# Side-chain changes in a nanobody modelled against a TF-B3 domain

A tryptophan in a loop of the target, a TF-B3 domain-containing protein from Camelineae, lay where all three complementarity-determining regions (CDRs) of a 120-residue nanobody met. Every structure and binding effect described here was predicted by computation, and none was measured.

Target sequence: MVDTELYPDKPFDADSPWNILITLTPSDIGLSNMITFPKEIVENKMLPFLPDNFIGYLDFFDFDTEVVTTLTVKEDADGNFQFHGWSMVLQRKNYKTGDIIGFWSDAYNSRFNFQLLMIA

Starting nanobody: QVQLQESGGGSVQAGGSLRLSCVASGSTFPPVVMDWYRQAPGKQRELVAGINMLGNTAYGDFVKGRFTISRDNAKNTVYLQMDSLKPEDTAVYYCAARVVVGRADDIEYWGHGTQVTVSS

Modelled complex:
């Protein structure tokens, strides 16, 4: 049997919500107006759900406030994704360094969803 | 190293109820997410229910209100109350837990599984 965990060609597992876990850093809640996702998360858990003609915008639906925020995607030199516009999310909810947010894909609605999972 | 121990499985007639429990031990911090999965012979593993530290829950579509997940954070224990059981619910039920170990890094632990058999 081939070990399929080494060679995934299947869609991202959307049956498990909160499968992208991000612990907020001071820069995520500061004045940068962006949140950064590591390359490994992007490649394994985000890119498979993006269309071939992706043009650098993603909708993020906040399950706690029920608001959609459209973020602009920029790739940095290390291959991480910077999601610009994050200050709009911060204005609606008081996040702290150490809080953990779960994200997951929603291919049906062409967006990513997120929810606060743990308070620091 | 986190270890998960499931209990409460067994045999029951259709329409009956079972309550599964899973205790997480060996973790300095409680798991941010605890899930129940199931796998029947010849089928892919599927999410039954998940719960986060703040008590938000998610359920697989097949559950349709028949199962309820709950969590006791003080005991690092997750429960699955299964009511109105059907023969198609026959499967090995697995507990899974996700523990954050870095900013965007987590480890997923799995229990050994507990058999649930529903006879007509």
């Amino acid at each position: 049997m081939v070990d399929t965990e080494l060679y995934p060609d299947k869609p991202f597992d959307a049956d498990s919500p909160w499968n992208i876990l991000i612990t907020l850093t001071p820069s995520d809640i500061g004045l940068s107006n962006m949140i950064t996702f590591p390359k490994e998360i992007v490649e394994n858990k985000m890119l498979p759900f993006l269309p071939d003609n992706f043009i650098g915008y993603l909708d993020f639906f906040d399950f706690d406030t029920e608001v959609v925020t459209t973020l602009t995607v920029k790739e940095d030199a290390d291959g991480n994704f910077q999601f610009h516009g994050w200050s709009m999310v911060l204005q609606r909810k008081n996040y702290k360094t150490g809080d953990i947010i779960g994200f997951w894909s929603d291919a049906y609605n062409s967006r990513f969803n997120f929810q606060l999972l743990m308070i620091a | 190293q986190v270890q998960l121990q499931e209990s409460g499985g067994g045999s029951v007639q259709a329409g009956g109820s079972l309550r599964l429990s899973c205790v997480a031990s060996g973790s300095t911090f409680p798991p941010v997410v605890m899930d129940w999965y199931r796998q029947a012979p010849g089928k892919q593993r599927e999410l039954v229910a998940g719960i986060n530290m703040l008590g938000n829950t998610a359920y697989g579509d097949f559950v349709k209100g028949r199962f309820t997940i709950s969590r006791d954070n003080a005991k690092n224990t997750v429960y699955l109350q299964m009511d109105s059981l059907k023969p198609e619910d026959t499967a090995v039920y697995y507990c899974a837990a996700r523990v954050v170990v870095g900013r965007a890094d987590d480890i997923e632990y799995w229990g050994h599984g507990t058999q649930v058999t529903v006879s007509s």

Residues are numbered sequentially along each chain, without an antibody numbering scheme. In the starting model, the binder's CDR2 lay along target residues Gln115 to Ile119, while CDR3 reached from the tryptophan, Trp18, toward target Asp28. Each variant was built on and compared with the template, meaning the best design up to that point. Changes always refer to the binder.

## 1. p.Arg98Ser

The p.Arg98Ser variant underperformed the template in silico. Arg98, in CDR3, had hydrogen-bonded to the backbone of target Trp18 and rested against target Leu21. Serine lost the bond and only grazed Leu21, and the binder shifted. It was probably too short to stand in for arginine, which offers both a long aliphatic stem and a polar tip.

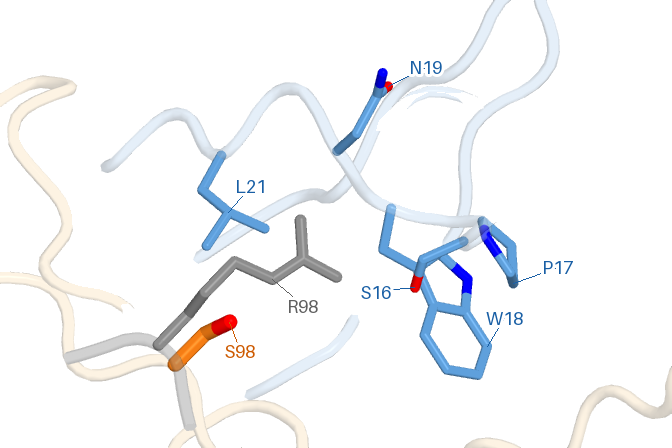
The p.Arg98Ser change near target Trp18, Asn19 and Leu21, with the old side chain in gray, the new one in orange and target residues in blue. These views use one predicted model apiece and draw its polar contacts as dashes; the text goes by what most predictions agree on, which may be fewer bonds.

## 2. p.Val32Ile

With p.Val32Ile, the nanobody was predicted to bind more weakly. At this CDR1 position, isoleucine met the same hydrophobic target residues as valine: Ile100, Leu117 and Met118. However, the binder moved, parting its Leu54 from target Ile119 and its Arg98 from target Leu21. The added carbon may have propped apart surfaces that already fitted closely.

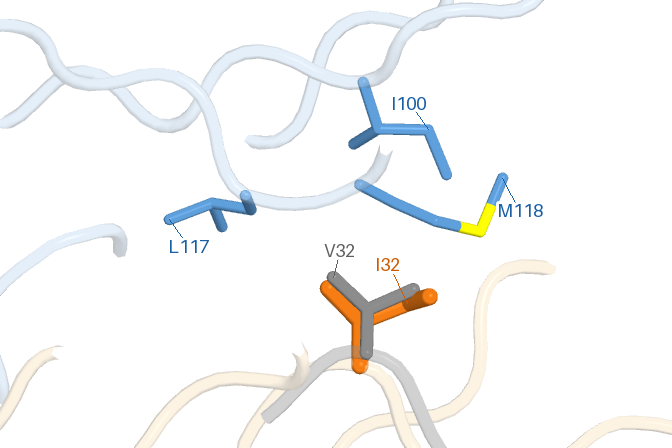
The p.Val32Ile change beside target Ile100, Leu117 and Met118.

## 3. p.Gly102Asn

A predicted loss followed p.Gly102Asn in CDR3. Both residues merely brushed target Thr23, and as the binder shifted, its Arg103 gained a hydrogen bond to the Thr23 backbone. These contacts did not explain the loss, although glycine may have allowed a loop shape less accessible to asparagine.

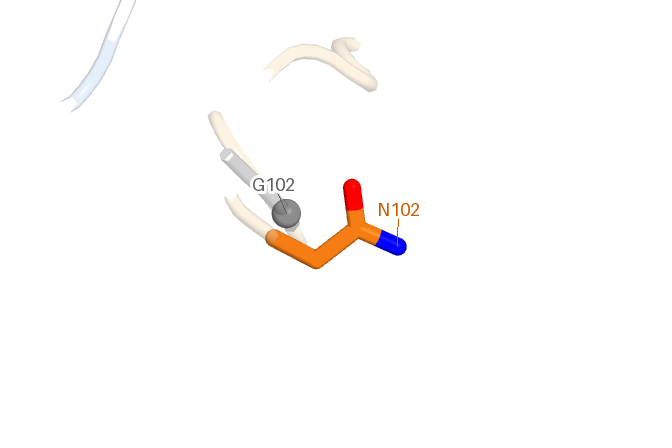
The p.Gly102Asn change, with no target residue near enough to be drawn.

## 4. p.Asn52Tyr + p.Met53Tyr

The paired CDR2 changes p.Asn52Tyr + p.Met53Tyr underperformed severely in silico. Asn52 had nestled against target Trp18 and Leu117, and Met53 against target Met118. The variant could not be placed reliably on the target. Two rigid rings may have crowded a space suited to smaller or more flexible side chains, but their separate effects were unknown.

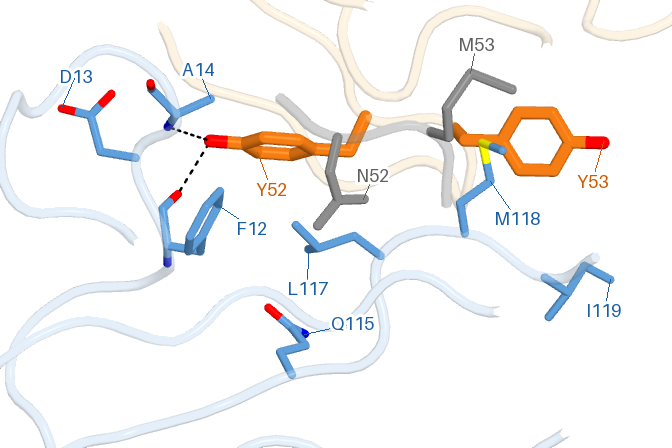
The p.Asn52Tyr + p.Met53Tyr changes, with target residues including Gln115, Leu117 and Met118.

## 5. p.Leu54Phe

The p.Leu54Phe change produced a large predicted loss. Leu54, in CDR2, had lain against target Leu116, Leu117 and Ile119, whereas phenylalanine gave no dependable binding geometry. Since both side chains are hydrophobic, shape was the likelier problem: a flat ring may fit this aliphatic surface less well than a branched chain.

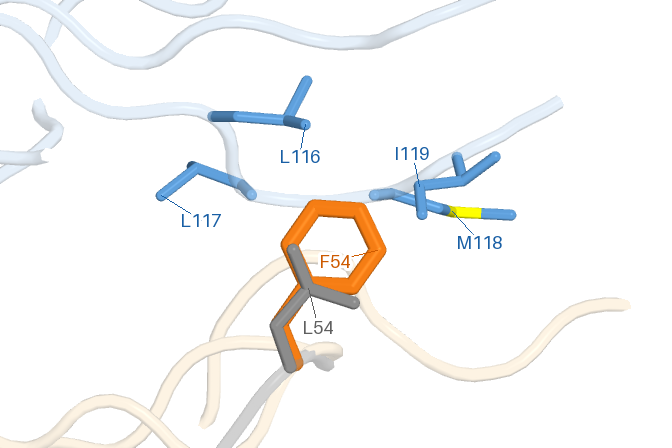
The p.Leu54Phe variant overlaid on the template's pose, beside target Leu116, Leu117, Met118 and Ile119.

## 6. p.Arg103Glu

Predicted binding was far weaker with p.Arg103Glu. Arg103, in CDR3, had formed a salt bridge with target Asp28, hydrogen-bonded to the backbone of target Thr36 and leaned on target Thr25. Its own backbone had paired with that of target Thr23. The glutamate variant's position was uncertain. An acidic side chain could replace neither the positive charge nor the hydrogen-bond donors, and might also have been repelled by Asp28.

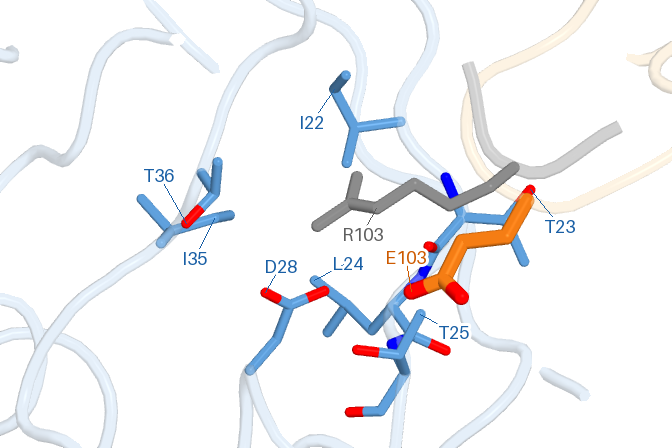
The p.Arg103Glu variant overlaid on the template's pose, near target Thr23, Thr25, Asp28 and Thr36.

## 7. p.Val32Tyr

The p.Val32Tyr variant fell far below the template in silico. Valine had fitted against target Ile100, Leu117 and Met118, but tyrosine left no well-defined complex. Together with the milder loss for isoleucine, this suggested that CDR1 had little spare room here, with the penalty growing as the side chain grew.

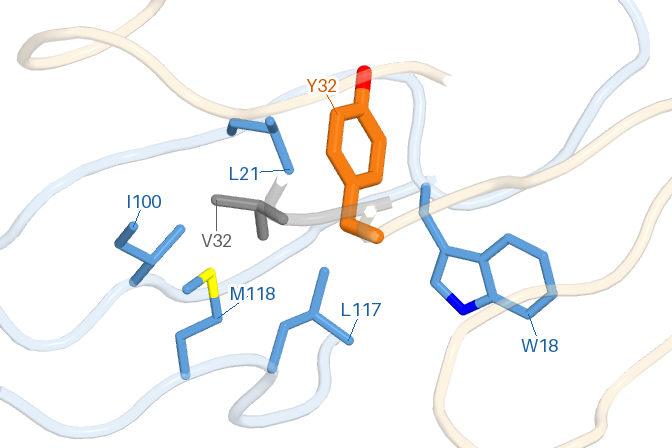
The p.Val32Tyr change among target Trp18, Leu21, Ile100, Leu117 and Met118.

## 8. p.Arg103Ala

For p.Arg103Ala, the prediction was much weaker binding. Alanine removed the side chain that had reached target Asp28 and Thr36, and no trustworthy arrangement emerged, although its backbone could in principle still pair with target Thr23. Because a neutral residue also fared so poorly, repulsion was not needed to explain the glutamate result. Losing arginine's own interactions was the simpler explanation for both.

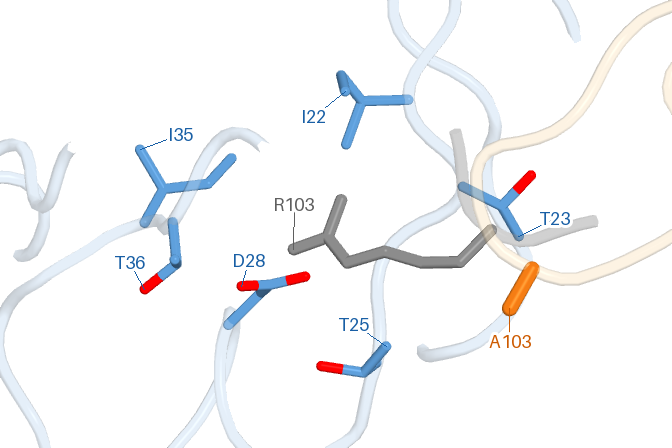
The p.Arg103Ala variant overlaid on the template's pose, near target Thr23, Thr25, Asp28 and Thr36.

## 9. p.Arg98Tyr + p.Asp106Gly

Combining p.Arg98Tyr + p.Asp106Gly in CDR3 brought a steep predicted loss. Both original residues had touched target Leu21, and Arg98 had also bonded to the backbone of target Trp18. The variant's placement was unresolved. Disturbing both contacts with Leu21 might have loosened the loop, although neither change could be blamed individually.

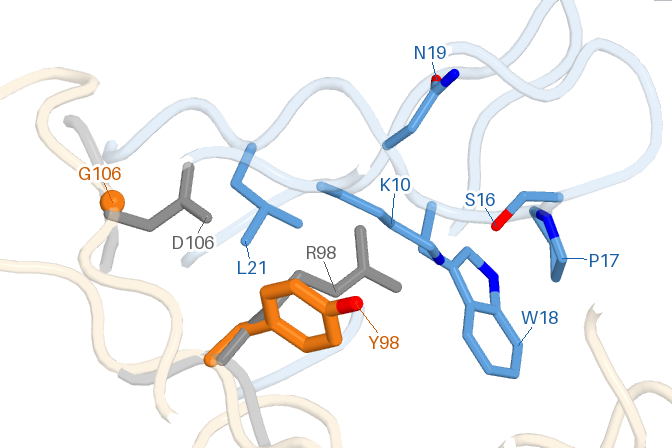
The p.Arg98Tyr + p.Asp106Gly changes, with target residues including Lys10, Trp18 and Leu21.

## 10. p.Val33Ala + p.Gly50Phe

The variant carrying p.Val33Ala + p.Gly50Phe was predicted to bind much more weakly. Val33, in CDR1, had pressed against target Trp18, while Gly50, in CDR2, had scarcely reached it. No convincing complex was obtained. The smaller alanine might have left a gap beside the tryptophan, or the phenylalanine might have crowded it; the pair could not distinguish these possibilities.

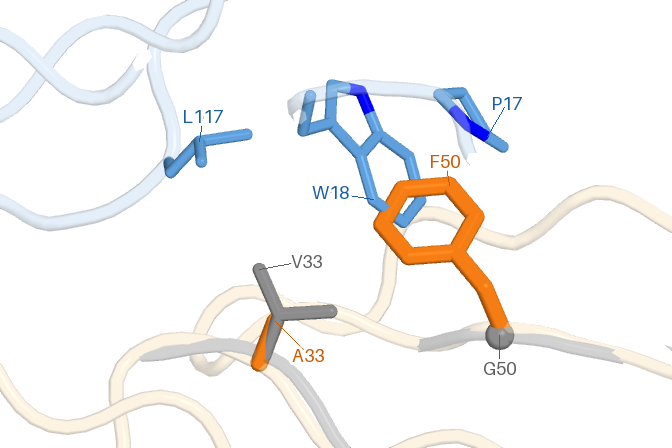
The p.Val33Ala + p.Gly50Phe variant overlaid on the template's pose, near target Pro17, Trp18 and Leu117.

## 11. p.Val33Asn

On its own, p.Val33Asn caused a large predicted loss. Valine's contact with target Trp18 gave way to a model in which the binder had no reliable position. Asparagine is similar in size but polar, and burying its amide without hydrogen-bond partners would be costly. This result and the preceding pair were consistent with a need for snug, nonpolar contact at binder position 33.

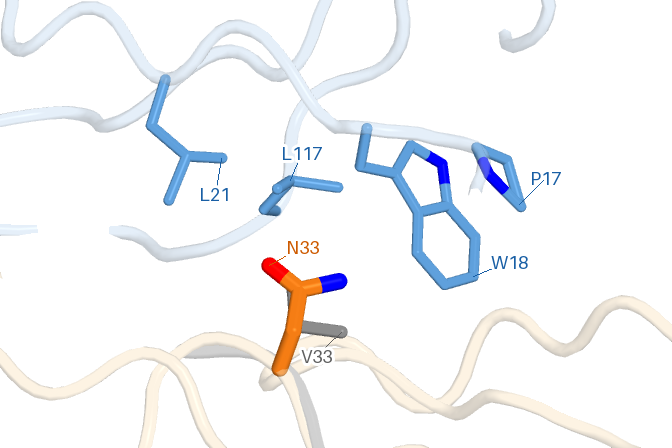
The p.Val33Asn variant overlaid on the template's pose, near target Pro17, Trp18, Leu21 and Leu117.

## 12. p.Asp106Leu

In silico, p.Asp106Leu underperformed by a wide margin. Asp106, in CDR3, had rested on target Leu21, which might seem a natural partner for leucine, yet the variant could not be positioned with confidence. That contact did not account for the result. Aspartate's charge or its influence on loop shape may have mattered.

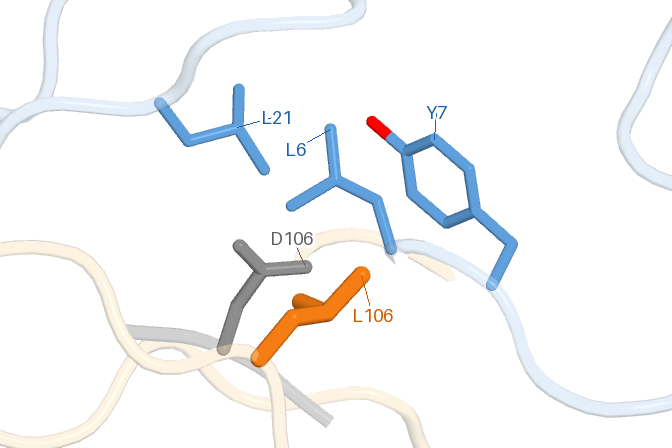
The p.Asp106Leu change near target Leu6, Tyr7 and Leu21.

## 13. p.Asn52Asp + p.Ala58Leu

Much weaker binding was predicted for p.Asn52Asp + p.Ala58Leu, both in CDR2. Asn52 had contacted target Trp18 and Leu117, and Ala58 had contacted target Pro17. How the variant sat on the target remained unclear. A charge beside those nonpolar residues was a plausible liability, but the effects of aspartate and leucine were not separated.

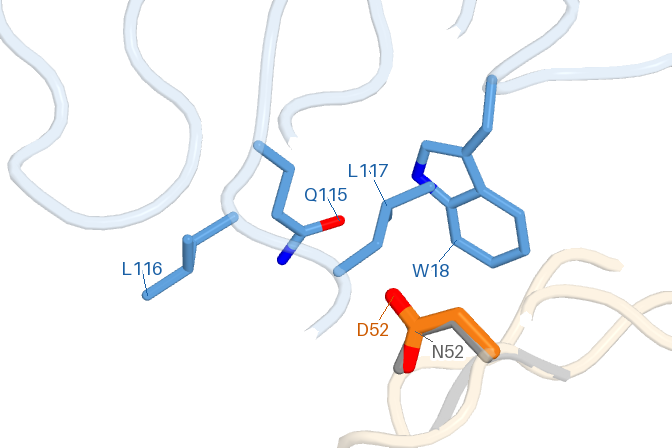
The p.Asn52Asp change overlaid on the template's pose, near target Trp18, Gln115, Leu116 and Leu117.

## 14. p.Leu54Tyr

The p.Leu54Tyr change led to a pronounced predicted loss. Leucine's contacts with target Leu116, Leu117 and Ile119 had no dependable counterpart in the variant. Phenylalanine had fared similarly, which pointed to the aromatic ring, more than tyrosine's hydroxyl group, as the poor match for this part of the target.

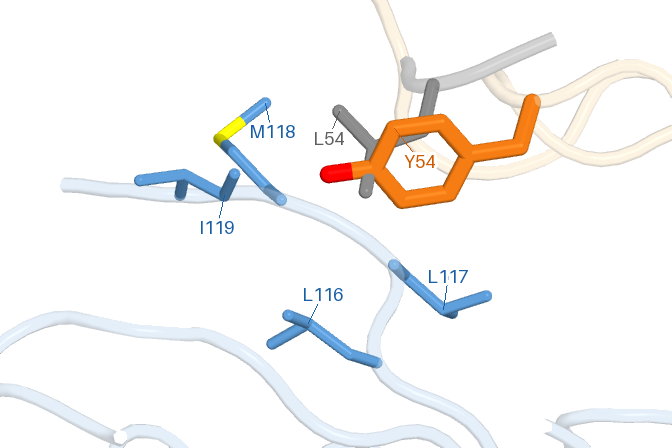
The p.Leu54Tyr change beside target Leu116, Leu117, Met118 and Ile119.

## 15. p.Gly50Val + p.Gly55Leu

The paired CDR2 changes p.Gly50Val + p.Gly55Leu outperformed the template in silico. Where Gly50 had only skimmed target Trp18, valine lay against both Pro17 and Trp18. Binder position 55 made no lasting target contact as either residue. The binder shifted, its Arg103 gaining a hydrogen bond to the backbone of target Thr23 and its Ala58 drawing away from Pro17.

Valine may have filled a gap for which the earlier phenylalanine was too large, but neither was tested alone, and Leu55 could have acted through loop shape. Both changes entered the template.

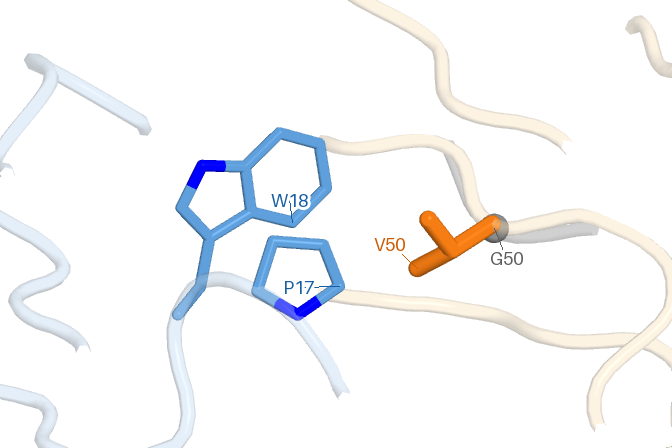
The p.Gly50Val change beside target Pro17 and Trp18.

## 16. p.Val50Gly + p.Arg98Gln

Against the updated template, p.Val50Gly + p.Arg98Gln gave a large predicted loss. The first change removed valine's contact with target Pro17 and Trp18. The second replaced the arginine that bonded to the Trp18 backbone and now touched target Asn19 as well as Leu21. The resulting complex was poorly defined. Both changes plausibly weakened the hold around Trp18, in unknown proportions, and the template kept Val50 and Arg98.

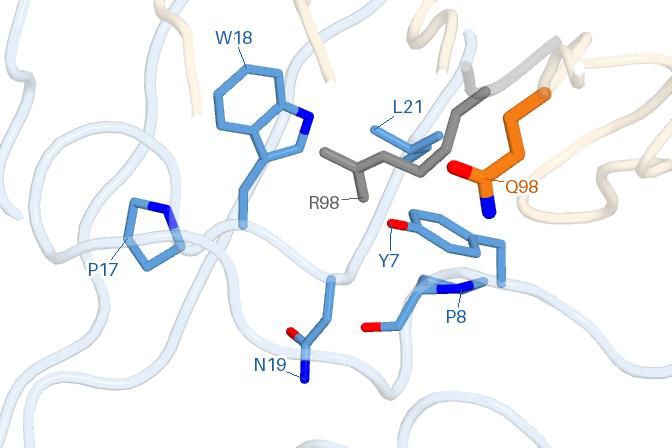
The p.Arg98Gln change, with target residues including Trp18, Asn19 and Leu21.

## 17. p.Ile107Tyr

With p.Ile107Tyr in CDR3, the nanobody was predicted to bind more tightly. Neither residue contacted the target consistently, but the binder shifted. Its Gly102 backbone gained a hydrogen bond to target Thr23, its Arg103 met target Ile22, and its Asp106 formed a salt bridge with target Lys45. Binder Ala104 lost contact with target Pro38. Tyrosine therefore seemed to act indirectly, perhaps by repositioning the loop, and it was carried forward.

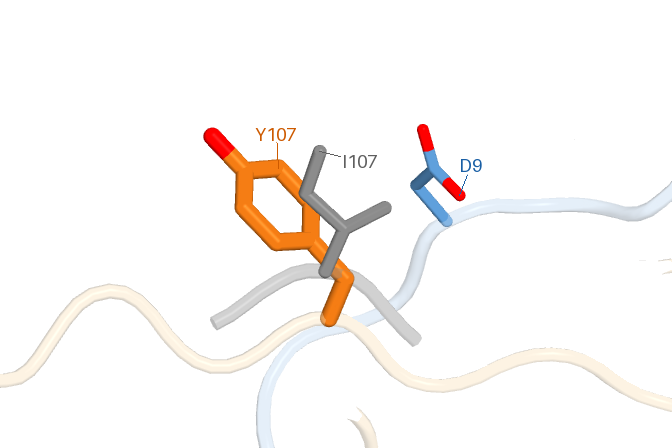
The p.Ile107Tyr change near target Asp9.

## 18. p.Ala58Phe

The p.Ala58Phe change yielded a predicted gain. Ala58, in CDR2, by then had only a glancing contact with target Pro17. Phenylalanine reached target Pro17, Trp18, Phe63 and Trp104, a cluster of rings well suited to an aromatic partner. Filling this space probably explained the gain, and Phe58 was retained. The earlier loss with leucine here had involved p.Asn52Asp and a different template, so it had not ruled out a larger side chain.

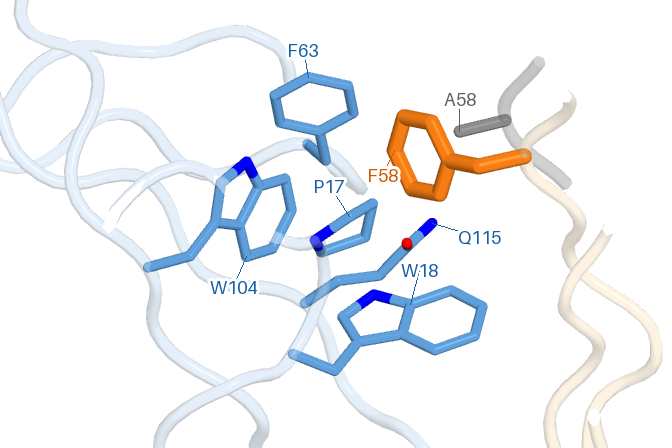
The p.Ala58Phe change among target Pro17, Trp18, Phe63, Trp104 and Gln115.

## Final design and the target's preferences

The best design carried p.Gly50Val + p.Gly55Leu + p.Ala58Phe + p.Ile107Tyr. It far outperformed the starting nanobody in silico, and its interface was predicted with confidence.

Final nanobody: QVQLQESGGGSVQAGGSLRLSCVASGSTFPPVVMDWYRQAPGKQRELVAVINMLLNTFYGDFVKGRFTISRDNAKNTVYLQMDSLKPEDTAVYYCAARVVVGRADDYEYWGHGTQVTVSS

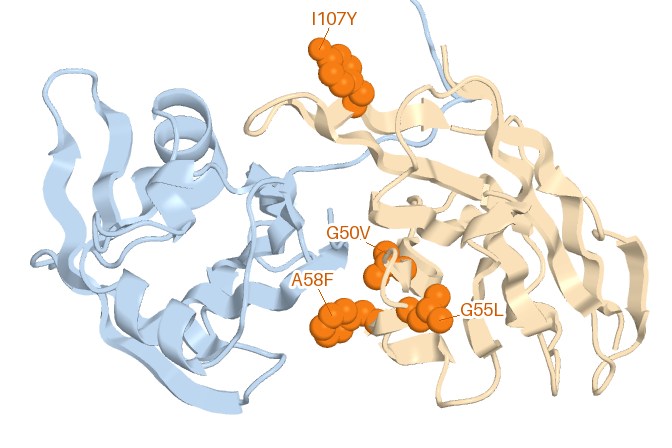
The whole final complex, with the target in pale blue, the binder in pale orange and side chains that differ from the start as orange spheres.

In this model, binder Met53 and Leu54 made backbone hydrogen bonds with target Leu117. Binder framework residues Arg45, Tyr94 and Trp110 met the target loop spanning Tyr7 to Asp9, and binder Glu108 formed a salt bridge with target Lys10. None of these additional contacts was tested directly.

Around target Trp18, the predictions favored compact nonpolar side chains at binder positions 33 and 50, the latter supported only by paired changes, and phenylalanine at 58 to reach target Phe63 and Trp104. Against target Ile100 and Leu116 to Ile119, they favored aliphatic residues of closely matched size, namely binder Val32 and Leu54. In CDR3, they favored Arg98 for the Trp18 backbone, Arg103 for target Asp28 and Thr36, Asp106 near target Leu21 and Lys45, and Gly102 and Tyr107, possibly for loop shape.

The predictions argued against added bulk at binder position 32, a polar residue at 33, aromatic rings at 54, leucine at 106 and replacement of either CDR3 arginine. Asn52 and Met53 appeared safest left in place, although they were changed only in pairs. Overall, the models favored filling the open space beside Trp18 while preserving the close aliphatic fit and the charged contacts around it.